# Nanobody mutations against a Saccharopolyspora subtilisin inhibitor domain

The target is a subtilisin inhibitor domain-containing protein from Saccharopolyspora; the sequence used may cover just one domain.

Target sequence: MAALLLTPAMANATATTSHLTLTIASKNRAEEPRTVQLRCEPTGGTHPKAAEACKTLLAAGGNFDQIGQSQTGAQCTMVLRPVIASAHGTWQGKPVHFDKEFGNSCQATSNLGTVFDF

The binder is a 125-residue nanobody (VHH), numbered sequentially rather than by an antibody scheme.

Starting design: QVQLQESGGGLVQAGGSLRLSCAASGHTSSILFMGWFRQAPGKEREFVGAIAVKYGFTSYADSVKDRFTISRDNAKNTVYLEMNNLKPEDTAVYYCAADDDADSYTIINGLPGYWGQGTQVTVSS

Folding the sequences together gives this model.
């Protein structure tokens, strides 16, 4: 009599984490970078607008290049004070590495919305 | 050490469109902003719009906002002014300007380092 071996195949992969360190840093100036932690599903971290930031990222599928540009009637000041917007960590269990340079912080917020509005 | 050459001016009827070009040559790597000014007969030269050459963001005078668009082709060191819904009051000599100052205040206030010769735009009613 062959014994039927039941091996429990427990996939411990249902818990996904979205935990990002977000930074805005001056490229050419000795200013303190601004850094926040963002968690999604559930919402958390130190981001002052975490809920809206998570909503924006979920709509973009966690792809920062897919974040829609904010629509405002106001123009950014034409000043070159470059900043680098960075995101590092995990999105739904997968690694995230994002870095993008903008001509000023207004342009960063205009292009990336509330995700980098801190 | 930077030369600017405008082209594309001409006569157009009110409501029409025109595209101006400005080709930069010489020491173009120092250019941070390019823009457009205009001077109507008997008036002071006035700012029309500018673009941050590296990053592509723009600013416009209120009188041309939503009708004029500045774009660039960095491979050709050229900026364009697309003028739509033209009005007789848009009649002027249009000048290209360039600046190597990181603060766009100098180009917006008519003090950029380099100027083109100008191209005439005439809008008939």
């Amino acid at each position: 009599m062959a014994a039927l071996l039941l091996t429990p195949a427990m996939a411990n992969a249902t818990a996904t984490t979205s935990h990002l360190t977000l930074t805005i840093a001056s490229k050419n100036r000795a200013e303190e970078p601004r850094t926040v932690q963002l968690r999604c599903e559930p919402t958390g971290g130190t981001h002052p607008k975490a809920a809206e930031a998570c909503k924006t990222l979920l709509a973009a599928g966690g792809n920062f290049d897919q974040i829609g540009q904010s629509q405002t009637g106001a123009q950014c000041t034409m000043v070159l004070r470059p900043v680098i917007a960075s995101a590092h960590g995990t999105w739904q269990g997968k690694p995230v590495h994002f870095d993008k340079e903008f001509g000023n912080s207004c342009q960063a917020t205009s292009n990336l919305g509330t995700v980098f509005d801190f | 050490q930077v030369q600017l050459q405008e082209s594309g001016g001409g006569l157009v009827q009110a409501g029409g469109s025109l595209r101006l070009s400005c080709a930069a040559s010489g020491h173009t790597s120092s250019i941070l902003f390019m823009g457009w000014f205009r001077q109507a007969p008997g008036k002071e030269r006035e700012f029309v719009g500018a673009i941050a050459v590296k990053y592509g963001f723009t600013s416009y005078a209120d009188s041309v906002k939503d009708r004029f668009t500045i774009s660039r082709d960095n491979a050709k060191n050229t900026v364009y002014l697309e003028m739509n819904n033209l009005k007789p009051e848009d009649t002027a000599v249009y000048y290209c300007a360039a600046d190597d100052d990181a603060d766009s205040y100098t180009i917006i206030n008519g003090l950029p380092g380099y100027w083109g010769q100008g191209t005439q735009v005439t809008v008939s009613s």

The site consists mostly of loops. One carries the target's hydrophobic M78, V79, L80 and P82. Nearby lie its strand residues E101 and F102, loop residues K27, G103 and N104, and helical Q107.

Initially, the binder's F33, F57, S59, S104 and I108 surround target M78, while its L32, F33, Y55 and F57 rest against target L80. All structures and all shifts in binding described here are computed predictions, and none has been checked by measurement. Each mutant is made from, and compared with, the working design, meaning the best one so far.

## Mutant 1

A50→M + Y55→H + I108→Y is predicted to be very harmful. In the working design, CDR2 residue Y55 lies across target L80, P82, E101, F102 and G103 and hydrogen-bonds to E101. Histidine offers a smaller, more polar ring, and the larger side chains at binder positions 50 and 108 may crowd target M78. The mutant cannot be placed reliably, so both explanations are inferences.

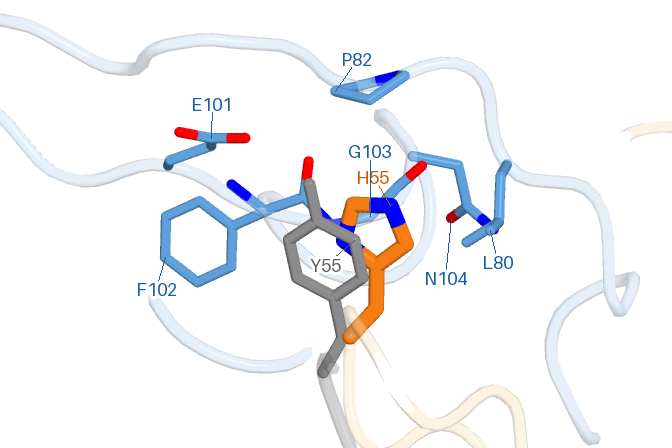
Y55→H laid onto the working design's pose, with the old side chain gray, the new one orange, and target residues, including L80, E101 and F102, blue. Each close-up shows one of several predicted models, with close polar atoms joined by dashes; only those that persist from model to model count as bonds in the text.

## Mutant 2

F33→Y + Y55→I + S59→R greatly reduces predicted binding, and no dependable complex emerges. Isoleucine lacks the flat face of binder Y55, while arginine puts a long, charged chain where a small CDR2 serine meets target M78. Either could be costly, but their effects cannot be separated from that of the hydroxyl added in CDR1.

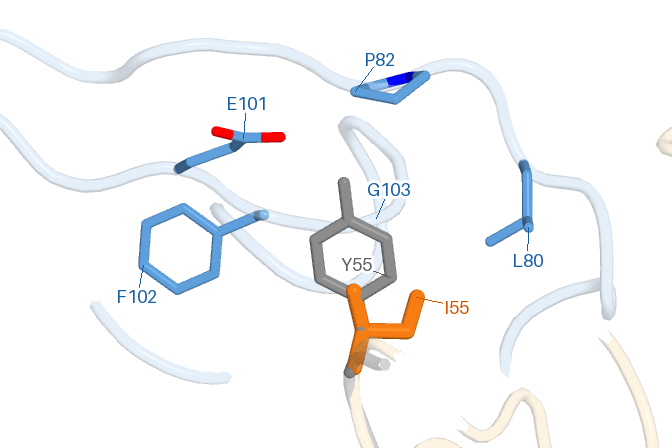
Y55→I overlaid on the working design's pose, near target L80, P82 and F102.

## Mutant 3

With K54→H + F57→Q + S104→D, the nanobody is predicted to bind far more weakly. Binder F57 in CDR2 normally covers target M78, L80, G103 and Q107, and polar glutamine plausibly suits that largely nonpolar patch poorly. The other mutations alter a lysine near target K27 and a CDR3 serine hydrogen-bonded to target M78. With the mutant's position uncertain, the cause stays open.

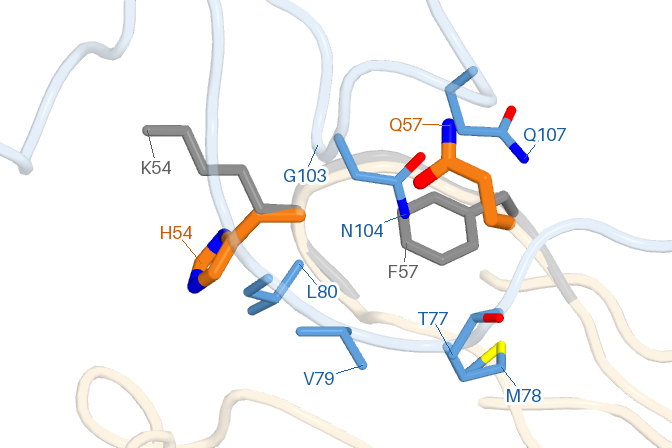
F57→Q and K54→H superimposed on the working design's pose, with target M78, L80 and Q107.

## Mutant 4

F57→M + A102→D improves predicted binding, and both mutations enter the working design. Binder M57 keeps contact with target M78, G103 and Q107 but leaves L80, and binder A50 now settles against M78. Flexible, nonpolar methionine may let CDR2 fit more closely.

In CDR3, D102 only grazes target L80, without the backbone hydrogen bond that A102 makes. The bond from the backbone of framework Y60 to target Q75 also disappears. The gain comes despite these losses and cannot be assigned to either mutation alone.

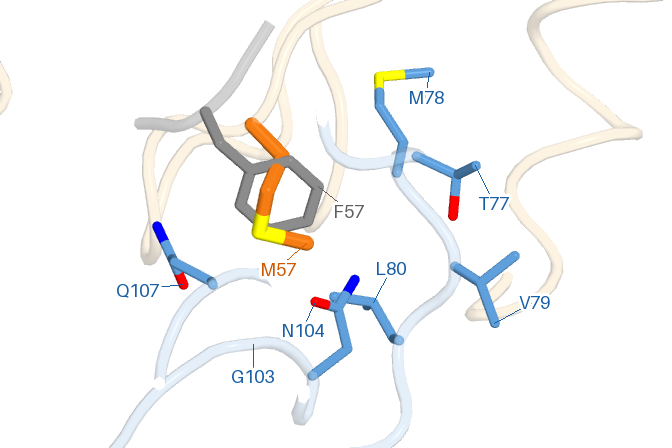
F57→M beside target M78, L80, G103 and Q107.

## Mutant 5

For A52→I + Y55→N + I108→Q, predicted binding is sharply reduced, with no trustworthy bound structure. Asparagine is probably too small and polar to replace the binder's Y55 ring. Isoleucine also adds bulk to CDR2 close to target M78 and L80, and glutamine makes a CDR3 neighbor of M78 polar.

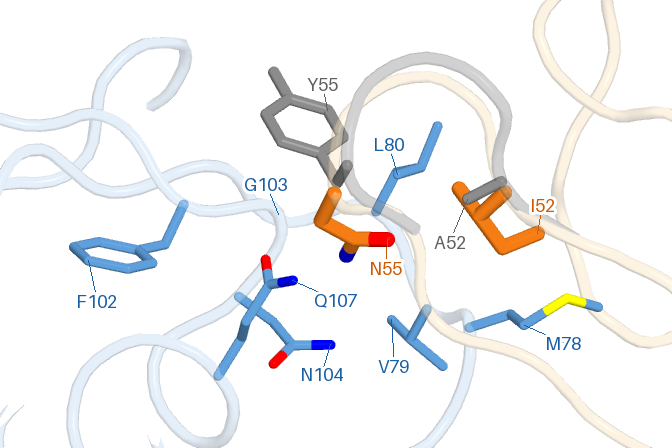
Y55→N and A52→I laid onto the working design's pose, near target M78, L80 and F102.

## Mutant 6

A50→F + Y55→I is predicted to bind much more weakly. Binder A50 already reaches target M78 with just a methyl group, so a phenyl ring may not fit. Isoleucine meanwhile removes the aromatic surface that spans target L80 and F102. The new contacts cannot be modelled with confidence.

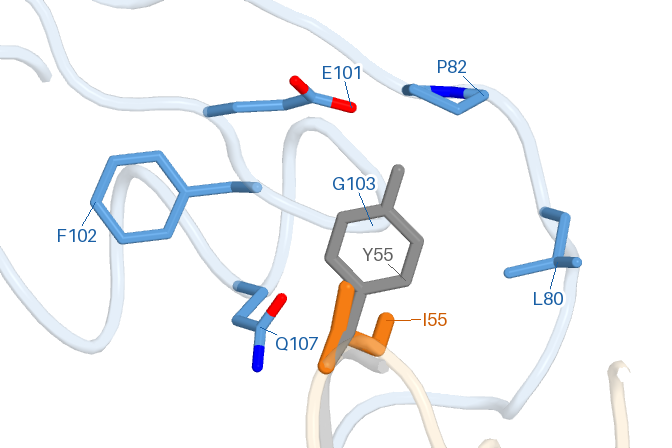
Y55→I set on the working design's pose, with target L80, F102 and Q107.

## Mutant 7

L32→I + F33→M is predicted to be strongly harmful. Both CDR1 residues stay hydrophobic, yet I32 only brushes target L80, and M33 keeps target M78 while losing L80. Binder A50 and S104 also come away from M78. Shape seems to matter here, and the ring at binder position 33 may help hold the surrounding contacts together.

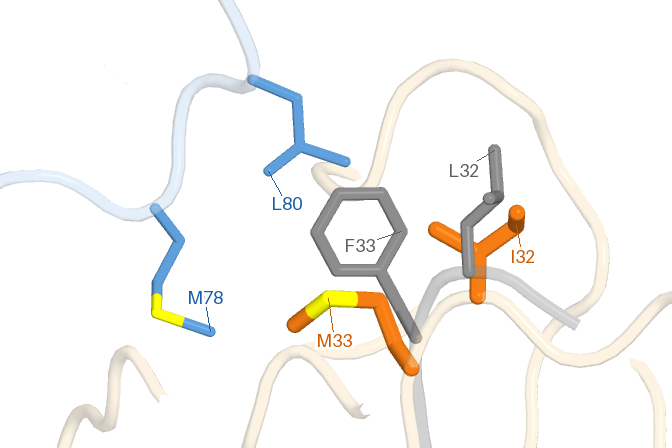
F33→M and L32→I next to target M78 and L80.

## Mutant 8

F33→Y + D99→S + S104→D is predicted to bind more tightly and becomes the working design. Binder Y33 retains the ring's contacts with target M78 and L80 and adds a hydrogen bond to the M78 backbone. Tyrosine suits such a loop because it can cover nonpolar side chains while pairing with exposed backbone.

In CDR3, D104 touches target V79 as well as M78, whereas position 99 has no lasting contact before or after. Y33 and D104 are therefore the likelier contributors, though neither is tested alone. Their presence in mutants 2 and 3, respectively, shows that a poor combination need not rule out each of its parts.

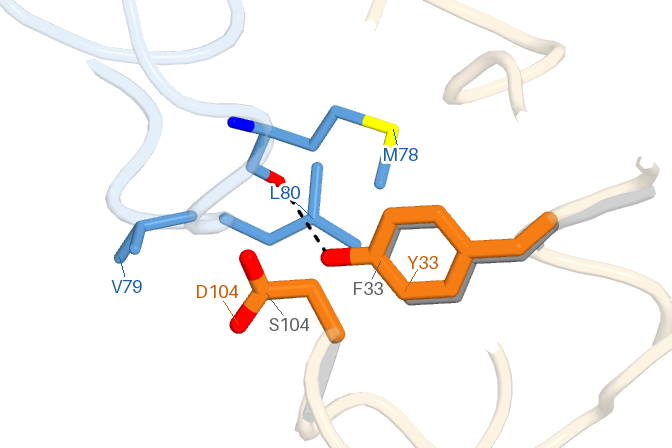
F33→Y and S104→D along target M78, V79 and L80.

## Mutant 9

K54→H + Y55→W + G56→R, all in CDR2, reduces predicted binding. In the working design, K54 forms a salt bridge with target E101 despite the nearby positive charge of target K27; histidine loses it. Binder W55 keeps the tyrosine's hydrogen bonds but no longer packs against target P82 or E101, and R56 finds no stable partner.

Binder A50 also loses target M78. New hydrogen bonds from binder D104 to the target backbone, and contact between binder D102 and target L80, apparently fail to compensate.

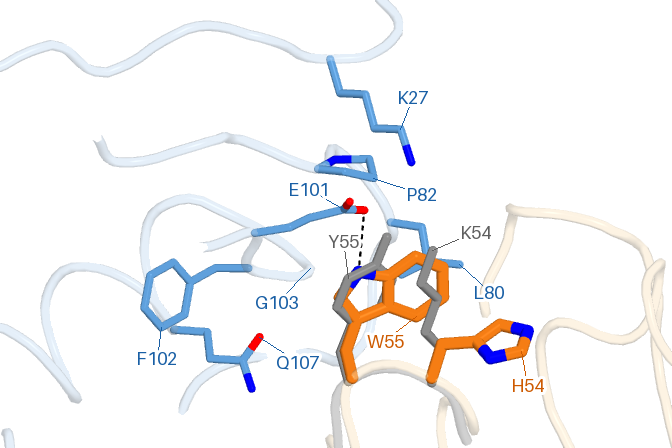
Y55→W and K54→H with target K27, P82, E101 and F102.

## Mutant 10

I51→V + S59→M is predicted to be harmful. In CDR2, position 51 remains at the fringe of target M78, and M59 lies against M78 as serine does. These contacts do not explain the decline, although space at binder position 59 may be limited.

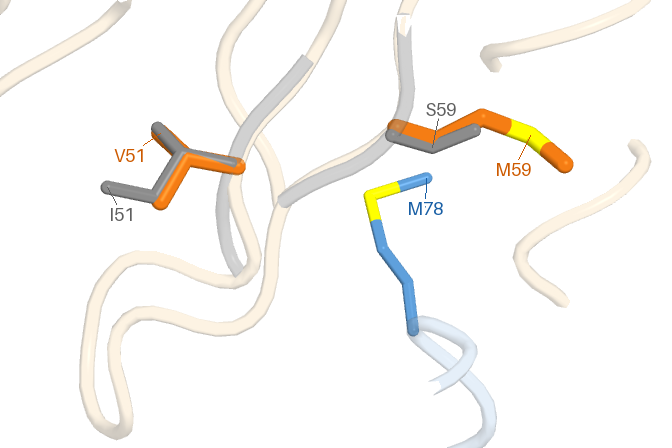
S59→M and I51→V near target M78.

## Mutant 11

D101→N + Y105→E + T106→L leaves predicted binding essentially unchanged, and the working design is kept. None of these CDR3 positions engages the target steadily in either version, which probably explains their tolerance of changes in charge and size.

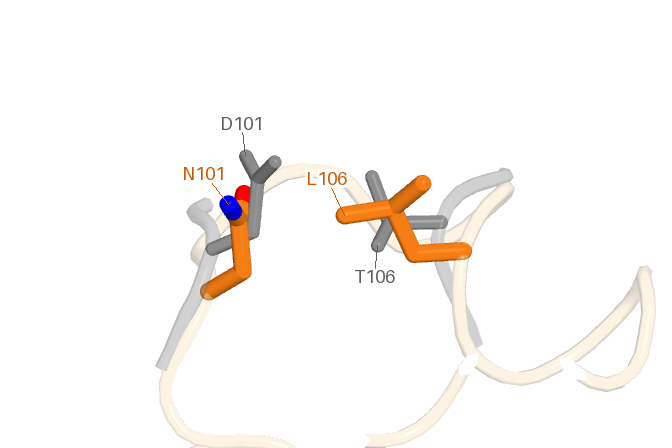
D101→N and T106→L, with no target residue near enough to draw.

## Mutant 12

L32→Y + T106→L is predicted to be harmless, but brings no clear gain and is not adopted. Tyrosine takes over the CDR1 leucine's contact with target L80, suggesting room for a larger side chain there. Binder position 106 still has no regular partner.

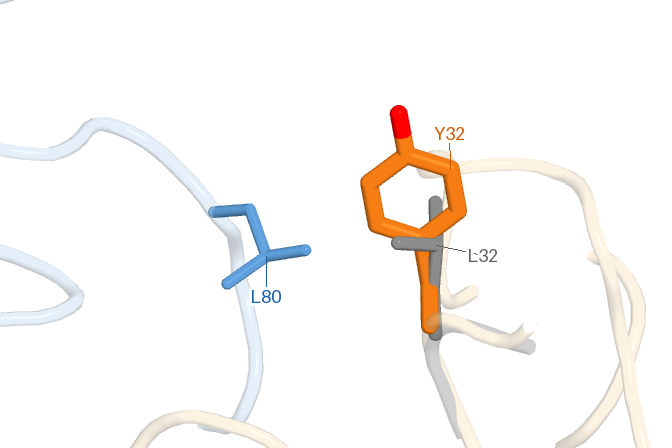
L32→Y beside target L80.

## Mutant 13

With Y55→S + I108→F, predicted binding falls steeply, and no convincing bound arrangement is found. Serine has a hydroxyl but none of the ring surface that binder Y55 spreads over the target. That loss is a likely cause, although phenylalanine in CDR3 could also crowd target M78.

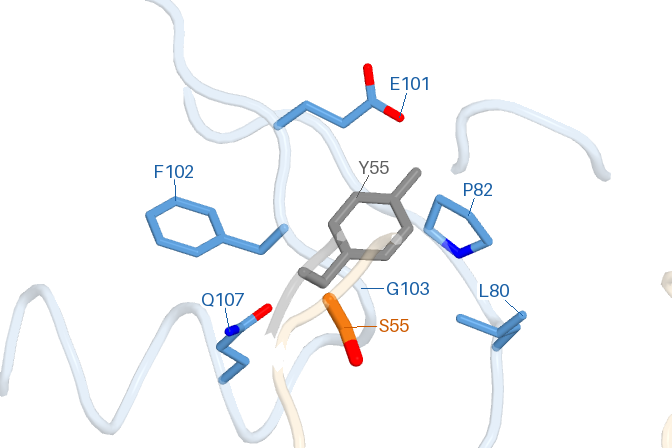
Y55→S overlaid on the working design's pose, facing target L80, P82, E101 and F102.

## Mutant 14

I51→R + M57→L + T58→V is predicted to bind more weakly. The CDR2 contacts change too little to say why: L57 meets target M78, G103 and Q107 as methionine does, R51 stays peripheral, and V58 loses only a glancing approach to target A74. Branched leucine may fit less well, or arginine may disturb the base of the loop.

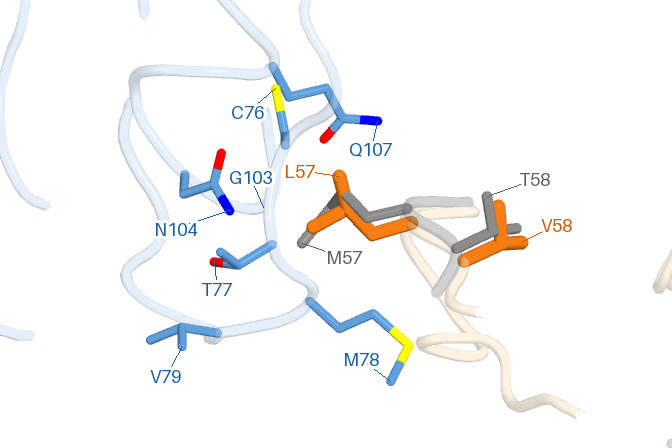
M57→L and T58→V among target C76, M78, G103 and Q107.

## Mutant 15

After L32→Y + D101→N + I108→K, predicted binding is about the same, so the working design stands. Binder Y32 again meets target L80, and N101 makes no steady contact. In CDR3, K108 preserves the contact with target M78, presumably through the hydrocarbon part of its side chain, so isoleucine does not appear essential there.

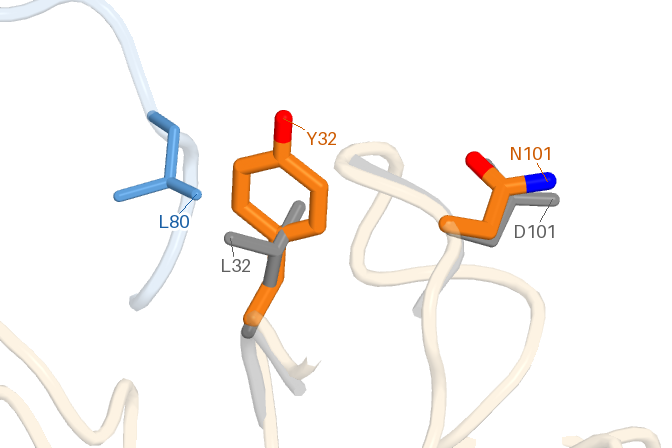
L32→Y and D101→N shown with target L80.

## Mutant 16

L32→I + A50→L reduces predicted binding by a wide margin. Binder L50 still touches target M78, but binder I108 loses M78 and D104 loses target V79, as though the larger residue wedges CDR3 away. Binder I32 again has little hold on target L80. Since mutant 7 shares L32→I and a large predicted loss, crowding at position 50 may not be the whole cause.

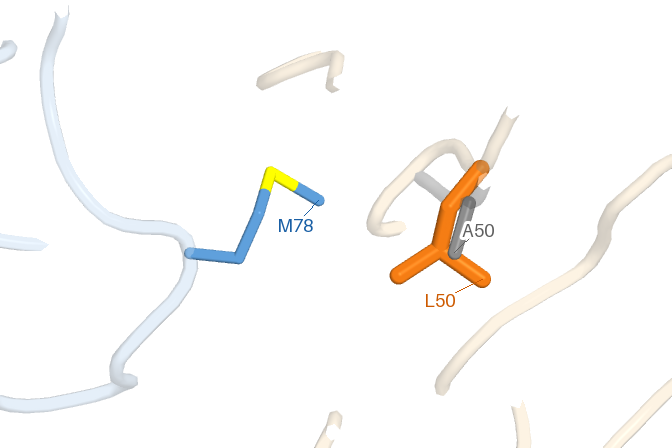
A50→L against target M78.

## Mutant 17

Y33→D + A50→G is predicted to be highly harmful, and the complex cannot be modelled reliably. Aspartate replaces the CDR1 ring with a short, charged group beside hydrophobic target M78 and L80, probably forfeiting both the packing and the hydrogen bond to the backbone. Glycine removes the methyl group that touches M78 and may loosen CDR2.

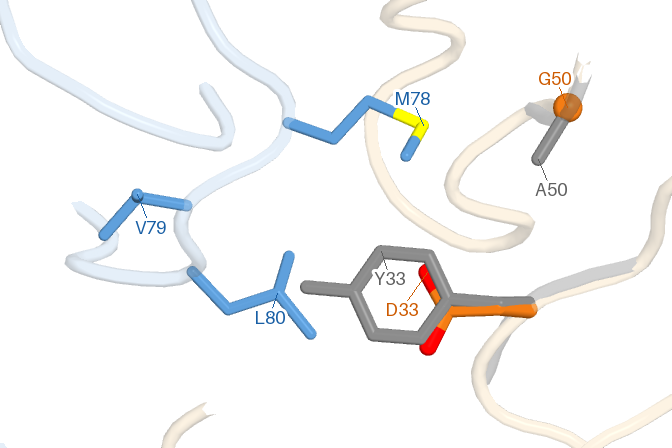
Y33→D and A50→G laid onto the working design's pose, by target M78, V79 and L80.

## Mutant 18

L32→P + Y55→F + D104→E leaves predicted binding roughly unchanged and is not carried forward. Binder F55 gives up target P82 and the hydrogen bond to E101, but still covers L80, E101, F102 and G103 and bonds to Q107 through its own backbone. This suggests that the ring matters more than the hydroxyl.

Binder E104 keeps target M78 and V79. Binder P32 scarcely reaches target L80, so losing that contact is unlikely by itself to explain the L32→I mutants.

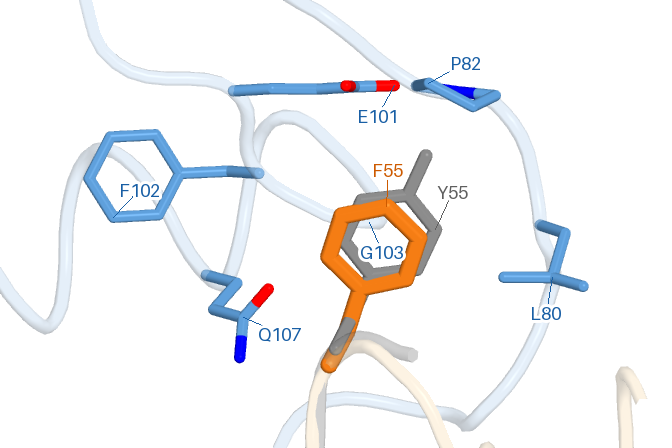
Y55→F with target L80, P82, E101, F102, G103 and Q107.

## The final design

The best design overall is mutant 8, which differs from the start by F33→Y + F57→M + D99→S + A102→D + S104→D. It is predicted to bind far more tightly than the starting design, and its interface is modelled with moderate confidence.

Final sequence: QVQLQESGGGLVQAGGSLRLSCAASGHTSSILYMGWFRQAPGKEREFVGAIAVKYGMTSYADSVKDRFTISRDNAKNTVYLEMNNLKPEDTAVYYCAASDDDDDYTIINGLPGYWGQGTQVTVSS

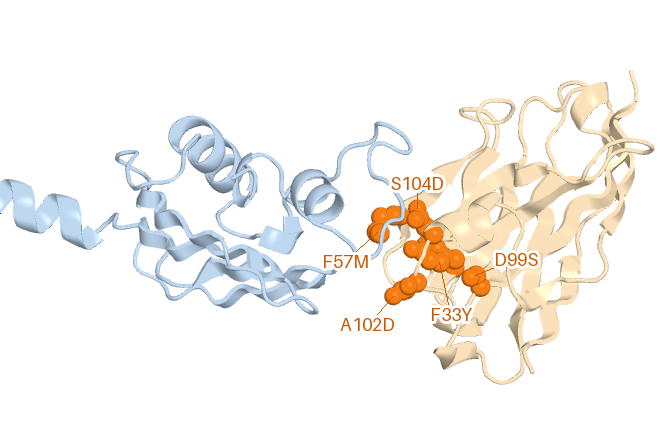
The whole final complex, with the target pale blue, the binder pale orange and the side chains that differ from the start as orange spheres.

## What this target wants from a binder

The predictions favor a close, mostly nonpolar fit around target M78 and L80, built on aromatic rings at binder positions 33 and 55. Tyrosine at 33 also reaches the target backbone, while either tyrosine or phenylalanine serves at 55. Around these, the favored binder has flexible methionine at 57, small alanine at 50 and serine at 59, and lysine at 54 to pair with target E101. Aspartate or glutamate at 104 lies along target M78 and V79.

Binder position 108 accepts isoleucine or lysine, position 32 accepts leucine, tyrosine or proline, and positions 101, 105 and 106 tolerate the changes tried. The predictions argue against replacing the ring at 33, putting histidine or a nonaromatic residue at 55, adding bulk at 50 or 59, and using isoleucine at 32. Because every mutant combines mutations, these preferences are inferred from patterns across the series.